Target, the head-tail adaptor protein from Bacillaceae: MINAGHFNKRIEIEAFKGDFDDNGMWVEDWFPFTKAMAFIQVKQLKEVSENDVQTREGYTEMTIRQNKKTMAIETGMRVKQKVFGQELLYKVDDIDYRPNDNKYMTLKCIKE

Starting design, an 81-residue minibinder: MTKEEGLAVLEKAIREMDAGKADFPIFDVEVDGKLEIAVELLPDGLFLINWELKTGKNSYTEIPLTADEAIAKVKEILENN

Modelled complex:
């Protein structure tokens, strides 16, 4: 059972998009999209046999509550996690909408 | 920021979230360089509070709170830490 206290890490989701600046020039940058409290779990996936082992780097799952904004999150967006003045950056690689759980969703992220 | 400043910004954020005027369902601050407090607005209009000390000690509200209850809890957290 997912406990409310498990969602104890703050994350900020940013979208990469273009806009015109004050001088009318097209610029592309990361823009605030939404924020969430997340249950963060570091995972490691090993997909190959011992003879062909290619150890994948740590894979981070971030479980968040579904709402109008979080349902609009897309792969390729950036996740920022601030920890006492430090920033950790992640790329959303995949999104898992649990089949029997329309309250939660999981962002599968790769640390950058 | 100071505890007094932290309380003021947290109270304002909770009131704005409760009134439907906040851009995001989360507001967080760091107080005295050692305490992080995060307030989350749930879809049903109630609040959860999580806080963490720089030492790694953390805690959270188990039962969702009204805006008034959340403000009172923030005051308690600041007073105790």
């Amino acid at each position: 059972m997912i406990n409310a206290g498990h969602f104890n890490k703050r994350i900020e989701i940013e979208a990469f998009k273009g806009d015109f600046d004050d001088n009318g020039m097209w610029v592309e940058d990361w823009f605030p999209f939404t924020k969430a409290m997340a249950f963060i779990q570091v995972k490691q996936l090993k997909e190959v046999s011992e003879n062909d082992v290619q150890t994948r780097e740590g894979y981070t799952e971030m479980t968040i509550r579904q709402n109008k904004k979080t349902m609009a999150i897309e792969t390729g967006m950036r996740v920022k996690q601030k920890v006492f003045g430090q920033e950790l950056l992640y790329k959303v690689d995949d999104i898992d909408y649990r089949p029997n759980d329309n309250k939660y969703m999981t962002l599968k992220c790769i640390k950058e | 920021m100071t505890k007094e400043e932290g309380l003021a910004v947290l109270e304002k954020a909770i009131r704005e979230m409760d009134a439907g005027k906040a851009d995001f369902p989360i507001f967080d601050v760091e107080v005295d360089g050692k305490l992080e407090i995060a307030v989350e607005l749930l879809p049903d209009g109630l609040f959860l509070i999580n806080w963490e000390l720089k030492t790694g000690k953390n805690s959270y509200t188990e039962i969702p709170l009204t805006a008034d209850e959340a403000i009172a809890k923030v005051k308690e957290i600041l007073e105790n830490n």

The binder laid its four-stranded sheet across a target surface made largely of strands. On the target side, Met37 lay amid the basic residues Arg10, Lys35 and Arg65, with Phe84 in a loop and Ala4 and Gly5 in a helix. All structures and effects on binding described here came from computational prediction, and none was measured at the bench. Each variant was built from the best design so far, called the reference, and compared with it.

## Variant 1: I26W and A38S

Ile26, in the binder's first strand, rested on target Lys35, Ala36 and Met37, while Ala38, in the second, touched target Arg10 and Met37. Replacing them with tryptophan and serine ranked lower, and both mutations were dropped. The variant could not be placed reliably on the target. Added bulk or added polarity beside Met37 may have been responsible, but the two could not be separated.

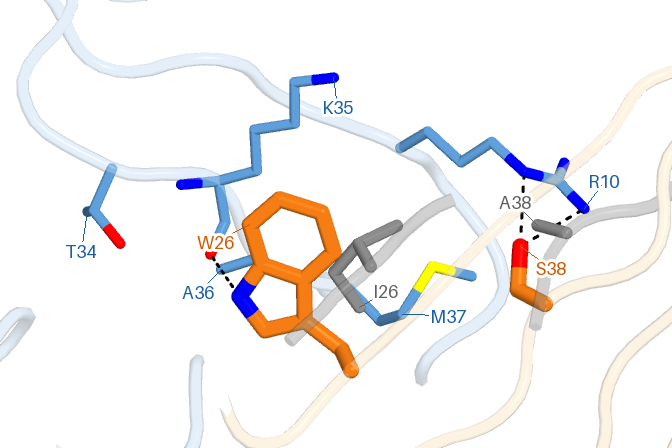
I26W and A38S near target Arg10, Lys35 and Met37, with old side chains in gray, new ones in orange and target residues in blue. In every panel, a dashed line is a polar contact in that particular model; a bond that most other predictions lack is treated as absent in the text.

## Variant 2: Y60H

Tyr60, in the binder's fourth strand, lay against target Gly5. Histidine in its place ranked about level with the reference, so tyrosine stayed. His60 still covered Gly5 and formed a hydrogen bond to its backbone. Glycine leaves the main chain exposed, and either flat ring could probably lie against it.

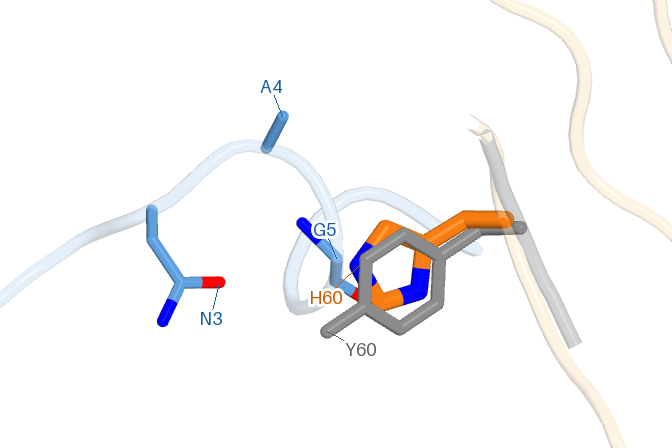
Y60H beside target Asn3, Ala4 and Gly5.

## Variant 3: I26V

This mutation shortened binder Ile26 by one carbon where it met target Lys35, Ala36 and Met37. The variant was superior by the score and became the reference. Val26 touched the same residues, so the contacts did not explain the gain. Valine suits a strand as isoleucine does, and its more compact branched shape may have fitted more easily.

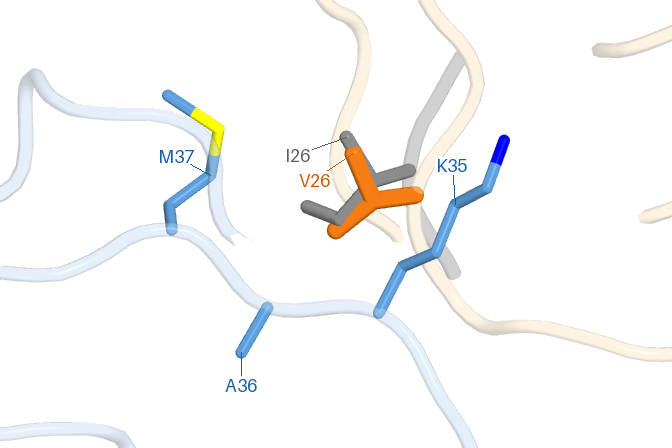
I26V against target Lys35, Ala36 and Met37.

## Variant 4: A38Y

Tyrosine replaced binder Ala38, whose methyl group sat against target Arg10 and Met37. The result ranked lower, and alanine was retained. Tyr38 reached both residues, but binder Glu36 lost its contact and salt bridge with Arg10. The large ring probably displaced the arginine, showing how a mutation can keep its own partners while disturbing a neighbour's.

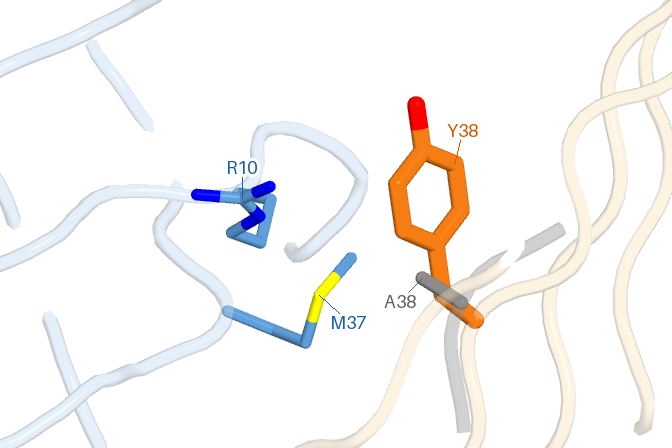
A38Y with target Arg10 and Met37.

## Variant 5: E40H

Glu40, in the binder's second strand, touched target Met37 and formed a salt bridge with target Arg65. With histidine there, the design was far inferior by the score and was set aside. No dependable binding arrangement emerged. Histidine carries no negative charge, so losing the pairing with Arg65 was a likely cause.

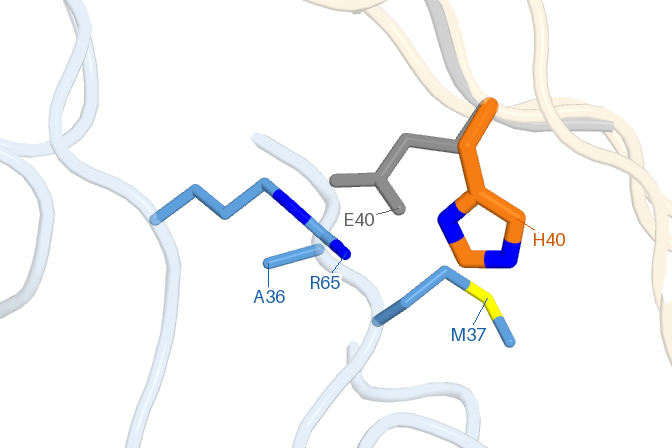
E40H, laid onto the reference's pose, near target Met37 and Arg65.

## Variant 6: E40Y and Y60F

Binder Glu40, the partner of target Arg65, became tyrosine, while binder Tyr60, then touching target Ala4 and Gly5, became phenylalanine. This pair ranked far lower and was discarded. The binder's placement was again uncertain. Neither mutation was isolated here, although a second large drop on removing Glu40 suggested that its carboxylate mattered.

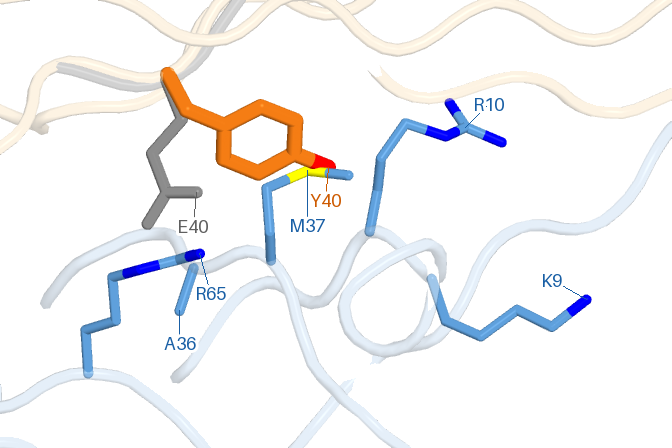
E40Y, superimposed on the reference's pose, with target Arg10, Met37 and Arg65.

## Variant 7: F24Y and P25V

Two adjacent binder loop residues changed. Phe24 had leaned on target Pro32, Thr34 and Lys35, whereas Pro25 only grazed target Thr34, Lys35 and Asn67. The ranking was essentially unchanged, and the reference stood. Tyr24 made no consistent contact and Val25 remained marginal, but binder Asp28 gained a salt bridge with target Lys35. That gain may have offset the lost aromatic packing.

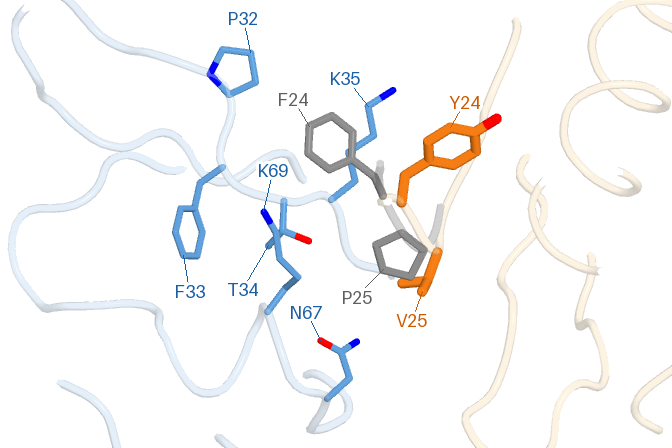
F24Y and P25V near target Pro32, Thr34, Lys35 and Asn67.

## Variant 8: V26Q and Y60Q

Glutamine replaced both binder Val26, which met target Lys35, Ala36 and Met37, and binder Tyr60, which covered target Ala4 and Gly5. By the score this variant was far inferior, and it was not kept. There was no trustworthy complex to inspect. Flexible polar side chains may have packed less well, but the pair alone could not show which position was responsible.

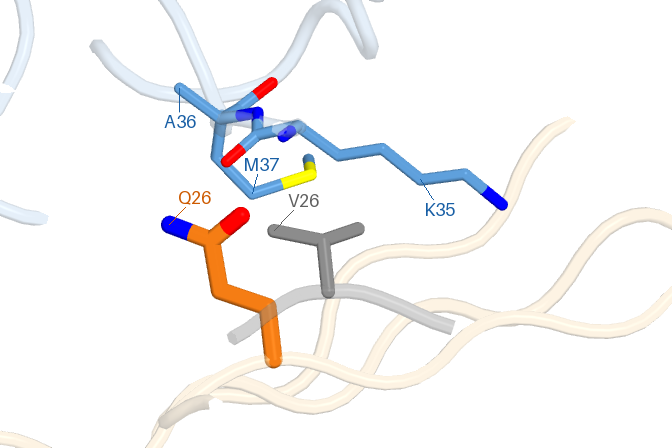
V26Q beside target Lys35, Ala36 and Met37.

## Variant 9: Y60F

Here the only change was removal of the hydroxyl from binder Tyr60, over target Ala4 and Gly5. The variant ranked on a par with the reference, which kept its tyrosine. Phe60 still touched Gly5, though no longer Ala4. The hydroxyl thus seemed dispensable, which pointed to E40Y as the main liability in variant 6.

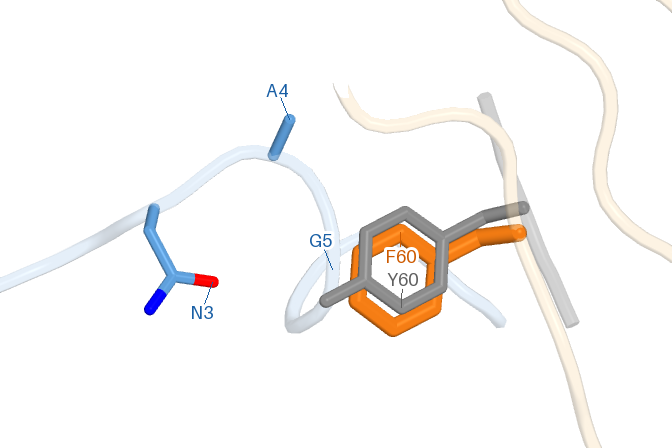
Y60F next to target Asn3, Ala4 and Gly5.

## Variant 10: V26R and A38Q

Binder Val26 and Ala38 both touched target Met37, with the former also meeting target Lys35 and Ala36 and the latter target Arg10. Changing them to arginine and glutamine ranked far lower, leaving the reference in place. The prediction did not settle on a reliable pose. Arginine may have been repelled by the basic surface, and glutamine may have crowded Arg10, but their shares were unknown.

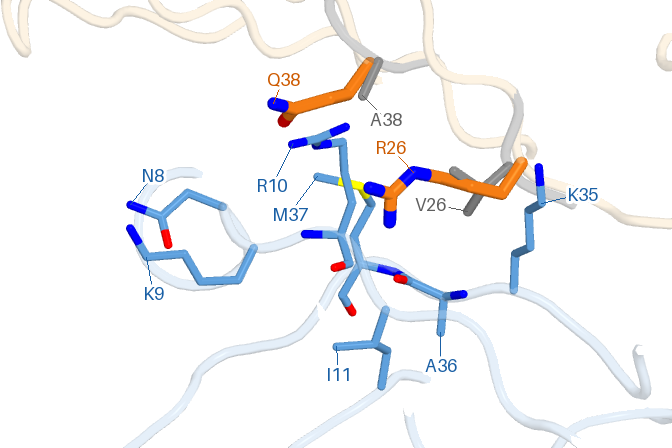
V26R and A38Q, overlaid on the reference's pose, near target Arg10, Lys35 and Met37.

## Variant 11: P43D and K54R

These mutations lay in separate binder loops, where Pro43 brushed target Gln66 and Lys54 rested on target Phe84. Together they ranked higher, and both joined Val26 in the new reference. Asp43 lightly touched target Gln66 and Asn67, while Arg54 stayed on Phe84. Arginine's flat guanidinium group can stack on an aromatic ring, and aspartate may have suited the generally basic site. Either or both could have supplied the gain.

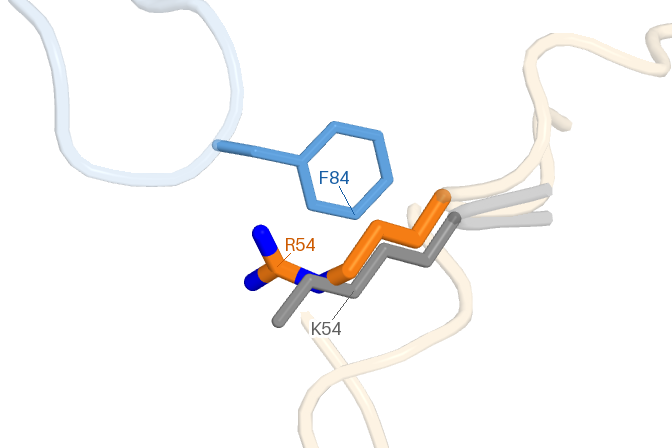
K54R beside target Phe84.

## Variant 12: E36A

Glu36, in the binder's second strand, touched target Arg10 and Phe84, forming a salt bridge with the first and a hydrogen bond to the backbone of the second. Cutting it back to alanine proved superior by the score, and the mutation was carried forward.

Binder Ala36 kept only the contact with Phe84. However, binder Glu30 now formed a salt bridge with target Arg10, and binder Asp28 formed one with target Lys35. Thinning a cluster of acids may have let the remaining ones pair more favorably, while leaving a small nonpolar group beside the aromatic ring. A well-connected residue was replaceable when a neighbour could take over its partner.

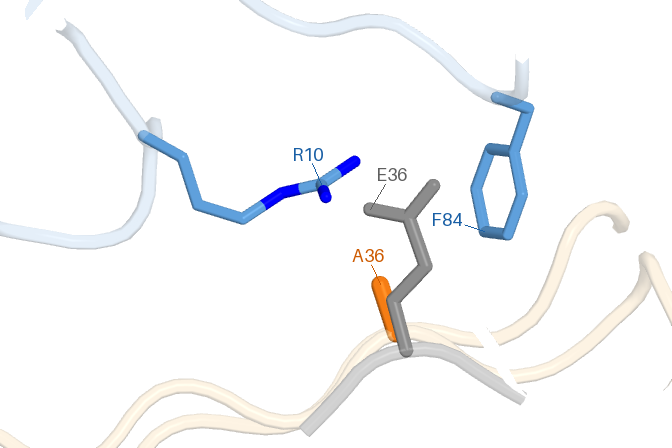
E36A with target Arg10 and Phe84.

## Variant 13: R54L

Binder Arg54, lying on target Phe84, was exchanged for leucine. The two designs ranked about equally, and arginine remained. Leu54 also rested on the ring, suggesting that this position did not require a positive charge and that nonpolar packing could serve as well.

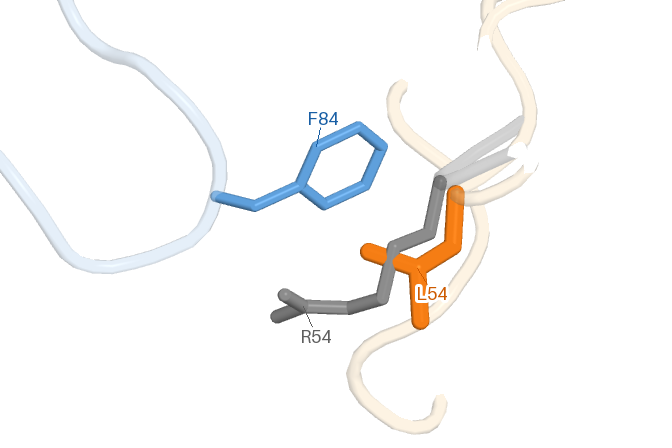
R54L against target Phe84.

## Variant 14: L35Y and A36L

In the binder's second strand, Leu35 only skimmed target Phe84, while Ala36 sat against it. Enlarging them to tyrosine and leucine was inferior by the score, so neither change was adopted. Tyr35 had no stable target contact, and Leu36 reached target Arg10 as well as Phe84. Binder Glu30 lost its salt bridge with Arg10, and binder Asn50 traded a hydrogen bond to the backbone of target Phe7 for contact with target Asn8. Leucine may have obstructed the Glu30 pairing, although an effect of Tyr35 could not be excluded.

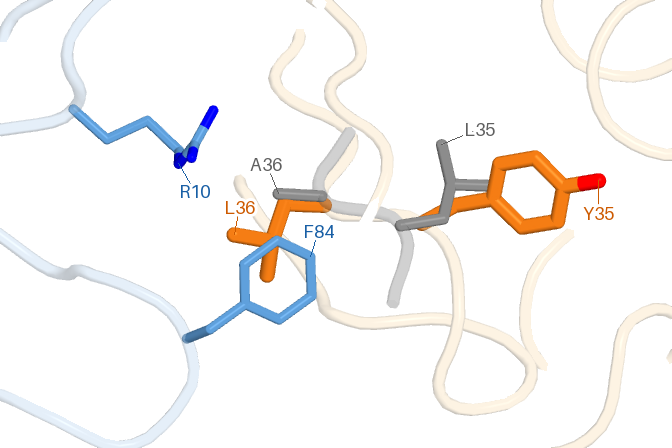
A36L and L35Y near target Arg10 and Phe84.

## Variant 15: V26Q

Glutamine was now introduced alone at binder Val26, opposite target Lys35, Ala36 and Met37. The variant was comparable by the score, and valine stayed. Gln26 preserved those contacts and added a hydrogen bond to Lys35, which perhaps compensated for its polarity. This tolerance cast suspicion on Y60Q, or on the combination, in variant 8, though the reference had changed since then.

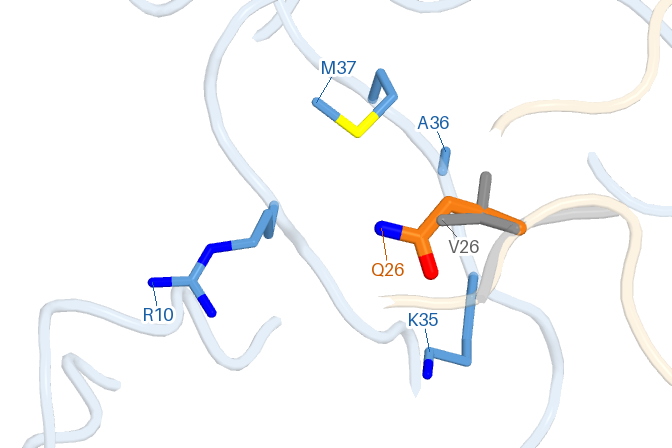
V26Q with target Arg10, Lys35, Ala36 and Met37.

## Variant 16: F24L and N58Y

Binder Phe24 spanned target Pro32 through Lys35, and Asn58, in the binder's fourth strand, touched target Asn8. Substituting leucine and tyrosine ranked lower, and the reference was kept. Leu24 reached only Thr34 and Lys35, while Tyr58 still met Asn8. The smaller footprint at position 24 was a plausible cause, but it was not tested separately.

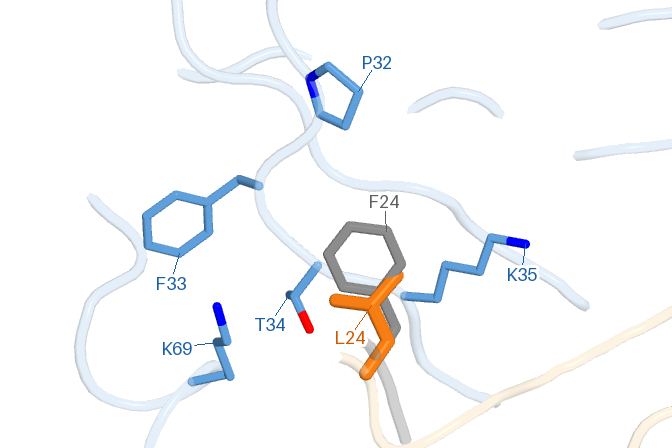
F24L beside target Pro32, Phe33, Thr34 and Lys35.

## The final design and the target's preferences

The best design overall was variant 12, carrying I26V, E36A, P43D and K54R. It ranked far higher than the start, and its interface was predicted with confidence.

Final sequence: MTKEEGLAVLEKAIREMDAGKADFPVFDVEVDGKLAIAVELLDDGLFLINWELRTGKNSYTEIPLTADEAIAKVKEILENN

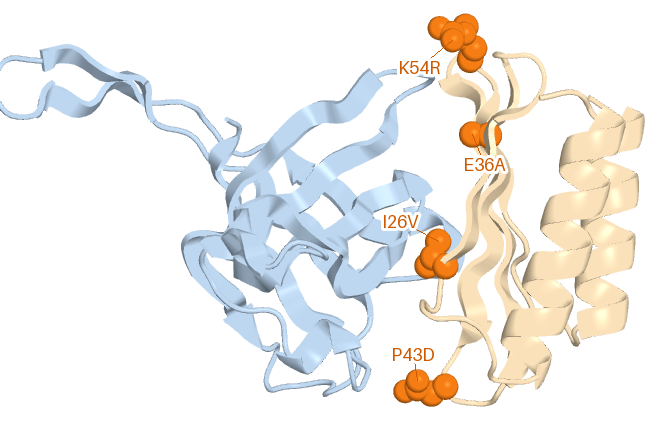
The whole final complex, with the target in pale blue, the binder in pale orange and side chains that differ from the start as orange spheres.

The predictions favored a binder that met the target's basic residues with well-placed acids. Binder Glu40, paired with target Arg65, had the clearest support. In the final model, binder Asp28 also paired with target Arg10, Lys35 and Lys82, binder Glu30 with target Arg10, and binder Glu52 with target Lys9, although these acids were never varied.

Among those charges, the predictions favored compact binder side chains: valine at 26 and alanine at 38 around target Met37, and alanine at 36 beside target Phe84. Glutamine was also tolerated at 26. Farther out, the preferred binder had phenylalanine at 24, a flat ring at 60 over target Gly5, and arginine or leucine at 54 on Phe84, accompanied by aspartate at 43.

The changes to avoid, by these predictions, were removing the acid at 40 and adding bulk at 38. Evidence from paired mutations also counted, less firmly, against leucine at 24 or 36, tryptophan or arginine at 26, and loss of the ring at 60.